# Changing a minibinder against an Apple domain protein

Our target is an Apple domain-containing protein from Gammaproteobacteria.

Target sequence: MKKKLLFGMAGLVMALGLQPAAEAMQWNTIRPGSTFRSFNLRVAAPEACERACFNDRYCRSWTYVKPYTLYGSQPRCLLKSAVPPARRDRCCVTGVKPPRYRY

Starting binder: MSAAEKMIMLKEKVLNMLFAEETNQVENVLYGNGDNAGLSDEEKEKKLIKILKKYHKESKKLEKKFDKKILILAIKELLD

The predicted pose of the binder on its target:
């Protein structure tokens, strides 16, 4: 009984559901290439792009592009079918989807 | 699924493909791939603006075409 409440009341565990030990977000980073889906986000939050990648069975990595950088005023999400080499760029936040989430 | 709903899904797929092409062209300019090697920052900026304008215009055309088709299909289904 209390174990369930501790899991539920540990709302921090829901944030940890992003699996930080496996593939943490890389801030100020872009991975050019292999984009198969590119779309504007409704919210300026890298987590929205990460979720889109985790929900897409073909996505292997993702790049969040900040508003007012590369694609105009809207934040943009790039879903990638591979994991291209990372490069530093303030435009962006990137993440890699671990193999265990590709089913 | 209704014909209108199928057309909405096709619209999303086509726009996603168009914007993926845009993204690949932008990245080729930024990182100097192919014919983009050795560009100055000013030359990169000019090319990027051109790419963004091209795909904005193309996306607007496609949205208009799809939205008209979706409306017609939705009206047909309502009258059915």
């Amino acid at each position: 009984m209390k174990k369930k409440l501790l899991f539920g009341m540990a709302g921090l565990v829901m944030a940890l559901g992003l699996q930080p030990a496996a593939e943490a977000m890389q801030w100020n980073t872009i991975r050019p290439g292999s984009t198969f889906r590119s779309f504007n986000l409704r919210v300026a939050a890298p987590e929205a792009c990460e979720r889109a990648c985790f929900n897409d069975r073909y996505c292997r990595s993702w790049t969040y592009v900040k508003p007012y950088t590369l694609y105009g005023s809207q934040p943009r999400c790039l879903l990638k079918s591979a994991v291209p080499p990372a490069r530093r760029d303030r435009c962006c936040v990137t993440g890699v989807k671990p193999p265990r989430y590709r089913y | 699924m209704s014909a209108a709903e199928k057309m909405i899904m096709l619209k999303e797929k086509v726009l996603n493909m168009l914007f993926a092409e845009e993204t690949n062209q932008v990245e080729n300019v930024l990182y100097g791939n192919g014919d983009n090697a050795g560009l100055s920052d000013e030359e990169k900026e000019k090319k990027l603006i051109k790419i963004l304008k091209k795909y904005h215009k193309e996306s607007k055309k496609l949205e208009k075409k799809f939205d008209k088709k979706i409306l017609i299909l939705a009206i047909k289904e309502l009258l059915d």

Every structure and outcome here is computed rather than measured, so real binding may differ.

## N16P/E22R/Y31I/L52T

We build each candidate on the best design so far, the template, beginning with the starting binder. The predicted verdict on N16P/E22R/Y31I/L52T is a large loss.

The model cannot place this candidate reliably, so consider what the old residues do. On the binder's first helix, N16 touches target R37, E22 forms a salt bridge with target R76, and Y31 lies against target I30, P32 and R87 while hydrogen-bonding to D89. Binder L52, on the second helix, meets target Y71. Proline disrupts helices, arginine would face another positive charge, and isoleucine lacks tyrosine's hydroxyl. Any of these could contribute.

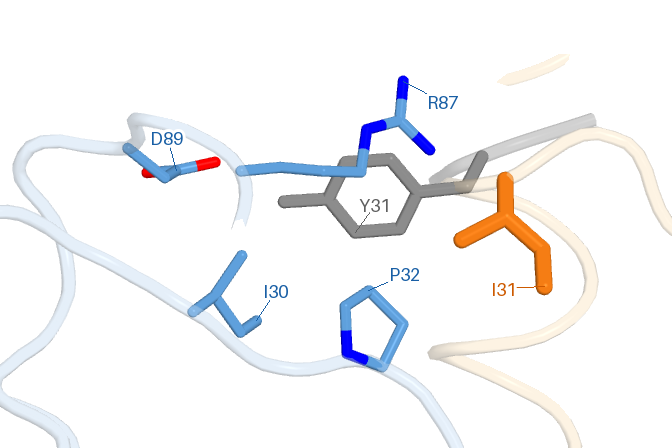
Y31I beside target I30, P32, R87 and D89, with the old side chain gray, the new one orange and target residues blue. In every panel, a dashed line is a polar contact in that particular model; only those that persist from model to model count as bonds in the text.

## F19Y

The modelled interaction of F19Y loses strength against the template. Either ring rests against target S38, but binder T23 now loses its packing against target Y71. Perhaps the added hydroxyl nudges the helix out of position.

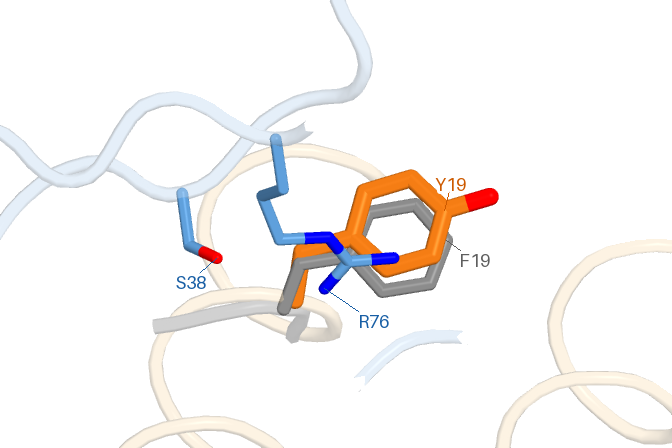
F19Y with target S38 and R76.

## E27H

It seems from the prediction that E27H is very unfavorable to binding. Binder E27 touches target P32, hydrogen-bonds to the backbone of G33 and pairs with K80. With histidine, no dependable binding arrangement emerges. A mostly neutral ring is probably a poor substitute for a carboxylate that serves both a backbone amide and a lysine.

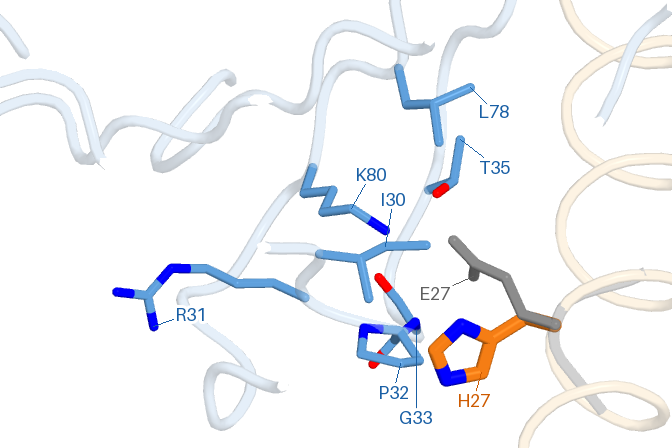
E27H laid onto the earlier design's pose, near target P32, G33 and K80.

## E27D/G38D

With E27D/G38D, predicted affinity improves. Aspartate is shorter than glutamate but keeps the charge, along with the contacts to target P32, G33 and K80. Binder position 38 sits in a loop and has no steady hold on the target before or after.

Elsewhere, binder N16 gains a backbone-to-backbone hydrogen bond with target S38 and a contact with F39. The helix may be seated better, though we cannot say which change is responsible. This becomes our template.

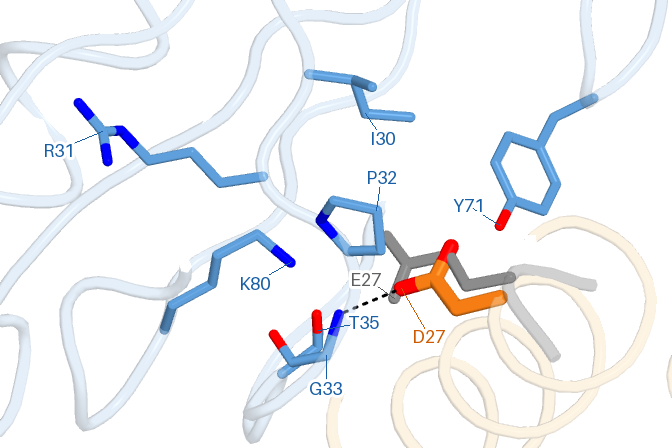
E27D with target P32, G33 and K80.

## N16E/T23I

For N16E/T23I, the computed verdict is a large loss. Binder E16 gains a salt bridge to target R37 but gives up F39 and the backbone bond to S38. Isoleucine at 23 still nestles among target T35, Y71 and L78, yet cannot make threonine's hydrogen bonds to S38 and Y71.

The salt bridges to target R76 and K80 also disappear, as does binder L52's contact with Y71. New hydrogen bonds from binder N24 and D27 apparently cannot compensate.

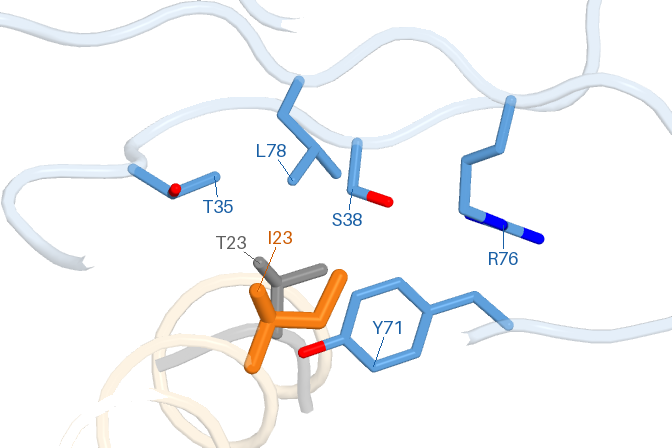
T23I among target T35, S38, Y71 and L78.

## L15H/N16Q/A20N/D27L

The L15H/N16Q/A20N/D27L candidate is predicted to bind far more weakly than the template, and its placement is uncertain. Binder L15 only grazes target S38. But positions 16 and 20 lie against the target strand around R37, where larger side chains may crowd, and leucine at 27 cannot pair with target K80. We cannot separate these effects.

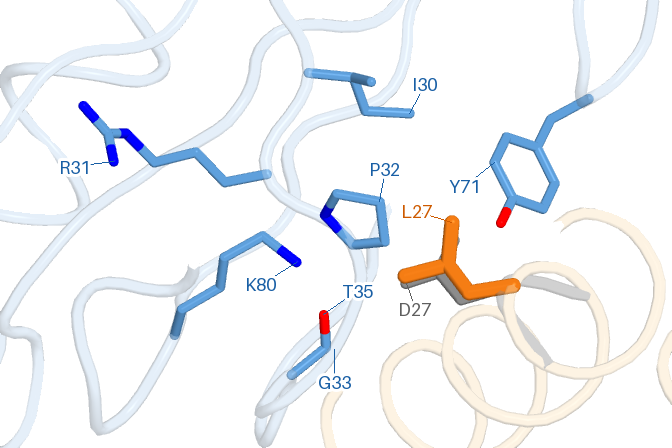
D27L laid onto the earlier design's pose, near target P32, G33 and K80.

## F19M/A20K

In the model, F19M/A20K appears highly unfavorable to binding, with no convincing docked structure. Methionine replaces the rigid ring over target S38 with a flexible chain. Binder A20 fits against target T35, F36 and R37, and lysine would bring both bulk and a positive charge near that arginine, a plausible source of trouble.

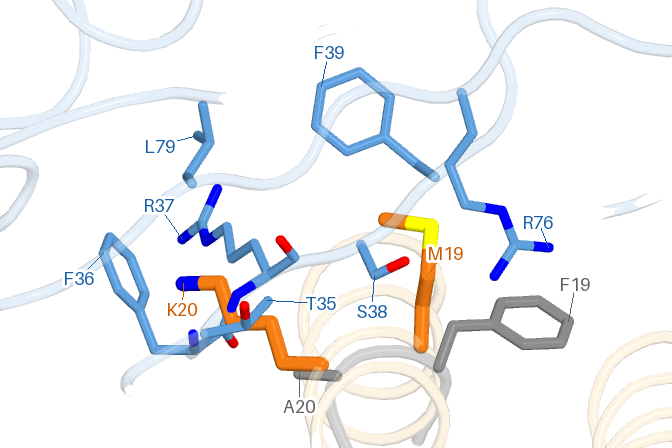
F19M/A20K laid onto the earlier design's pose, beside target T35, F36, R37 and S38.

## N16G

Expected affinity for N16G is improved. Removing the side chain costs the contacts with target R37 and F39, while the backbone hydrogen bond to S38 survives. So the contacts alone don't explain the gain. Glycine usually destabilizes a helix, but here it may let the two backbones approach more comfortably. We carry N16G forward.

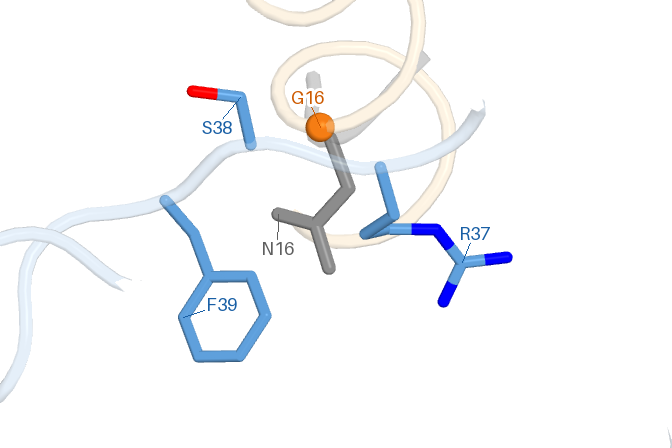
N16G beside target R37, S38 and F39.

## F19R/T23W/N24S/D27S

The prediction for F19R/T23W/N24S/D27S is a large loss, and the model finds no clear way to seat it. Tryptophan is probably too big for threonine's place among target T35, Y71 and L78. Serine at 27 removes the charge facing target K80, and arginine at 19 adds a positive one near target R76. Binder N24's hydrogen bond to the backbone of target T35 is also at risk.

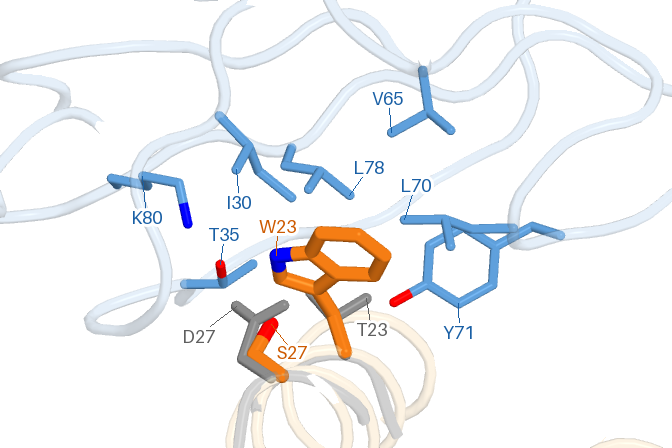
T23W/D27S laid onto the earlier design's pose, near target T35, Y71, L78 and K80.

## N24Q/Y31P

With N24Q/Y31P, the modelled interaction falls far below the template's, and the binder's position is unresolved. Glutamine lengthens the side chain that reaches target T35. Proline removes the ring lying against target I30, P32 and R87, loses the hydroxyl that reaches D89, and may distort the helix. It is the likelier culprit, but is not tested alone.

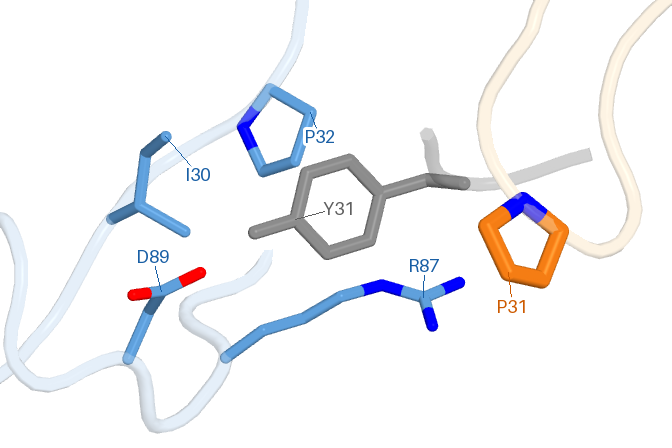
Y31P laid onto the earlier design's pose, with target I30, P32, R87 and D89.

## E22I/L52A

E22I/L52A looks strongly unfavorable to predicted binding. We get no trustworthy complex, but isoleucine cannot replace binder E22's salt bridge to target R76, and alanine is probably too short to reach target Y71 as L52 does. Two neighboring supports may go at once.

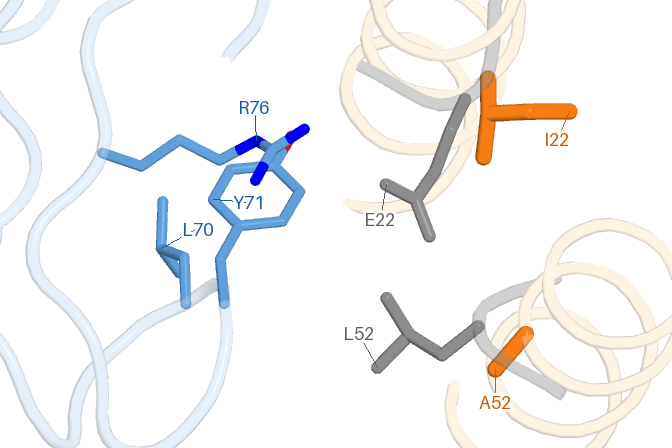
E22I/L52A with target L70, Y71 and R76.

## E21H/D27E/L30K/K50E

Computed affinity for E21H/D27E/L30K/K50E is improved. Look at binder position 30: lysine keeps leucine's contact with target L70 and adds a salt bridge to D89. That suits a side chain with a greasy stem and a charged tip.

Glutamate returns at 27 with the same partners as aspartate, binder positions 21 and 50 make no lasting target contact, and binder N24 lets go of target T35. The new salt bridge is an attractive explanation, though no candidate isolates it. All four changes enter the template.

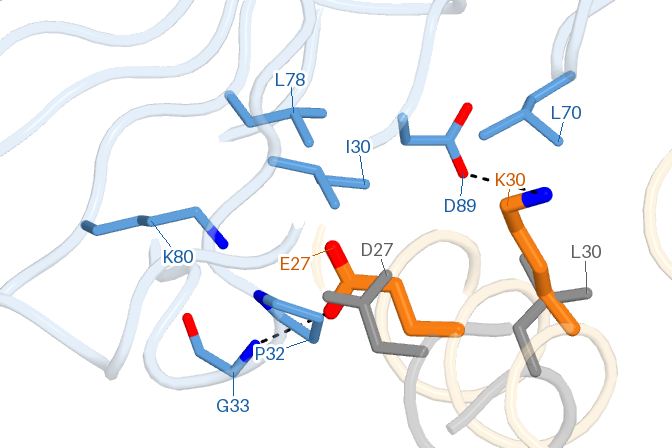
D27E/L30K with target P32, G33, L70, K80 and D89.

## A20V/T23N

The modelled verdict on A20V/T23N is a large loss. Valine keeps target F36 and R37 but trades T35 for S38. Asparagine hydrogen-bonds to target T35 and Y71, yet loses threonine's bond to S38 and its close fit against Y71. Binder G16 also loses its backbone bond, suggesting that the larger residues push the helix away from the strand.

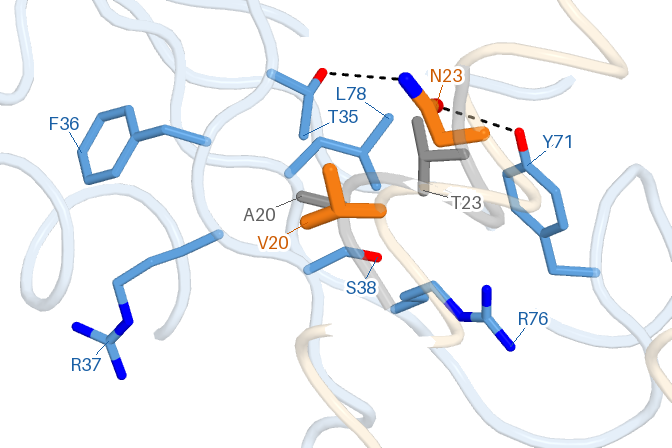
A20V/T23N with target T35, F36, R37, S38 and Y71.

## E22G/E27K

The E22G/E27K candidate is expected to lose much of the template's binding strength, and no reliable arrangement is found. Both acidic anchors are gone. Glycine offers nothing to target R76 or Y71, and lysine at 27 would probably repel target K80.

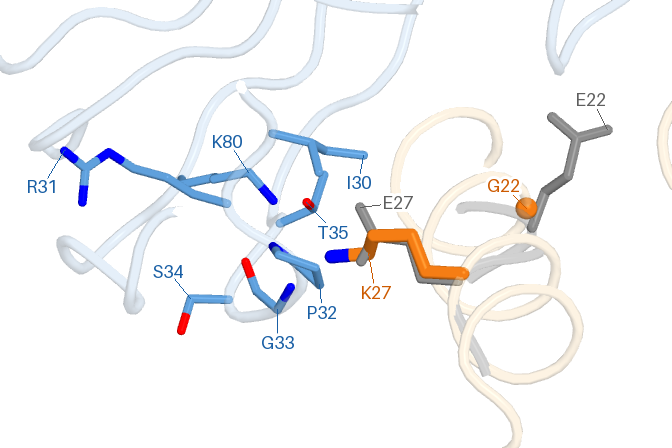
E22G/E27K laid onto the earlier design's pose, with target P32, G33 and K80.

## E12W/E22W

Placed in the template, E12W/E22W seems very unfavorable to modelled binding, leaving the complex ill-defined. Binder E12 merely brushes target R37, whereas E22 touches Y71 and pairs with R76. Tryptophan can stack against arginine, but here that possibility does not appear to make up for the lost negative charges.

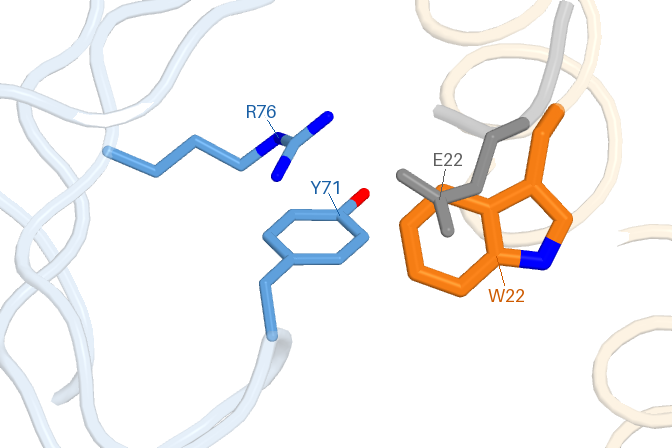
E22W beside target Y71 and R76.

## F19R/V26I

Predicted affinity for F19R/V26I is severely compromised. Arginine still touches target S38 but brings its charge close to R76. Isoleucine keeps valine's contact with target Y71 and adds L70, and binder N24 regains its bond to the T35 backbone.

Meanwhile, binder G16 loses its backbone bond, and A20 parts from target T35 and R37. Repulsion may be displacing this stretch of helix, although V26I could contribute.

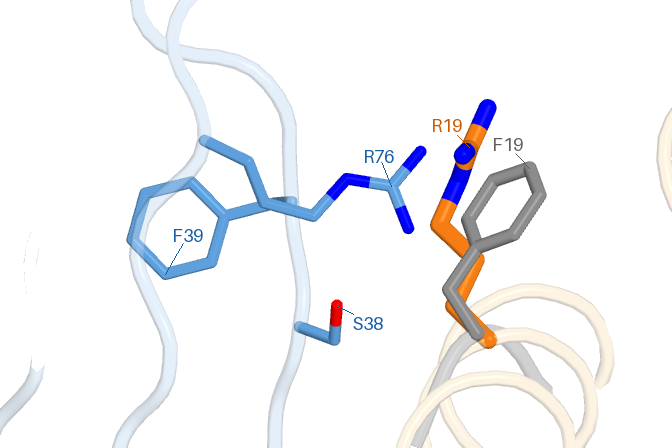
F19R with target S38, F39 and R76.

## K13R

For K13R, the computed verdict is neutral. Neither residue at this position on the binder's first helix engages the target steadily, and the charge is conserved, so little effect is unsurprising. The template keeps K13.

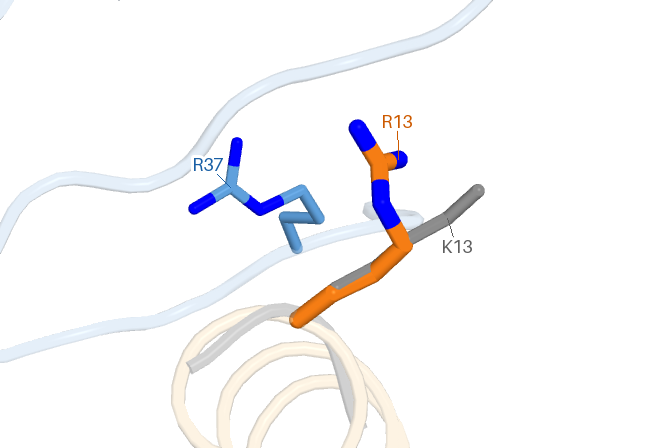
K13R with target R37.

## Y31K/L52Y

The predicted interaction of Y31K/L52Y is far weaker than the template's, with no settled placement. Lysine might pair with target D89, but it gives up the ring against I30 and P32 and brings positive charge toward R87. Tyrosine at binder position 52 may be too bulky beside target Y71.

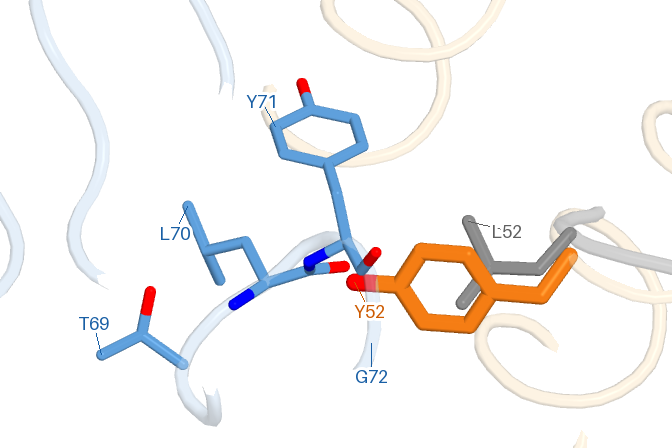
L52Y laid onto the earlier design's pose, near target L70, Y71 and G72.

## What this target wants

The best design overall is the E21H/D27E/L30K/K50E candidate. Relative to the start it carries N16G/E21H/L30K/G38D/K50E, with position 27 back at glutamate. Its predicted binding is far better than the start's, and its interface is modelled with confidence.

Final binder: MSAAEKMIMLKEKVLGMLFAHETNQVENVKYGNGDNADLSDEEKEKKLIEILKKYHKESKKLEKKFDKKILILAIKELLD

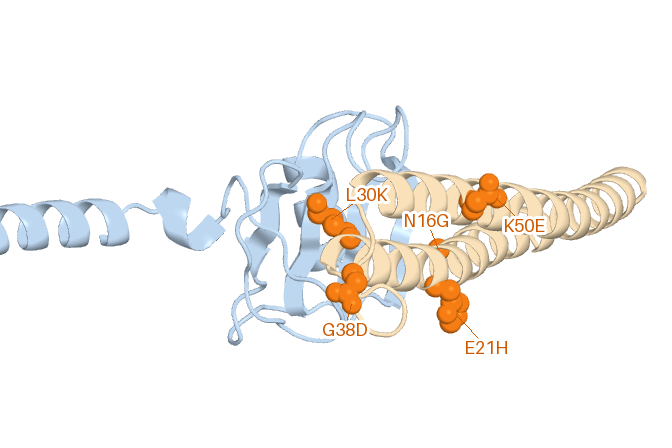
The final complex, with the target pale blue, the binder pale orange and side chains that differ from the start as orange spheres.

The predictions favor a first helix lying close along the target strand from F36 to S38. That means glycine at binder position 16, alanine at 20 and phenylalanine, ahead of tyrosine, at 19. Threonine at 23 combines a compact shape with hydrogen bonds to target S38 and Y71.

They also favor matched charges: binder E22 opposite target R76, glutamate or aspartate at 27 opposite K80, and probably K30 opposite D89. Binder V26 and L52 supply nonpolar contact with target Y71, while binder Y31 covers target I30 and P32 and reaches D89.

The predictions argue against removing either acidic anchor, adding bulk at 20 or 23, putting proline in the binding helix, or pointing positive charge at the target's arginines and K80. Most of those warnings come from combined changes, so the clearest evidence for individual positions is at 16, 19 and 27.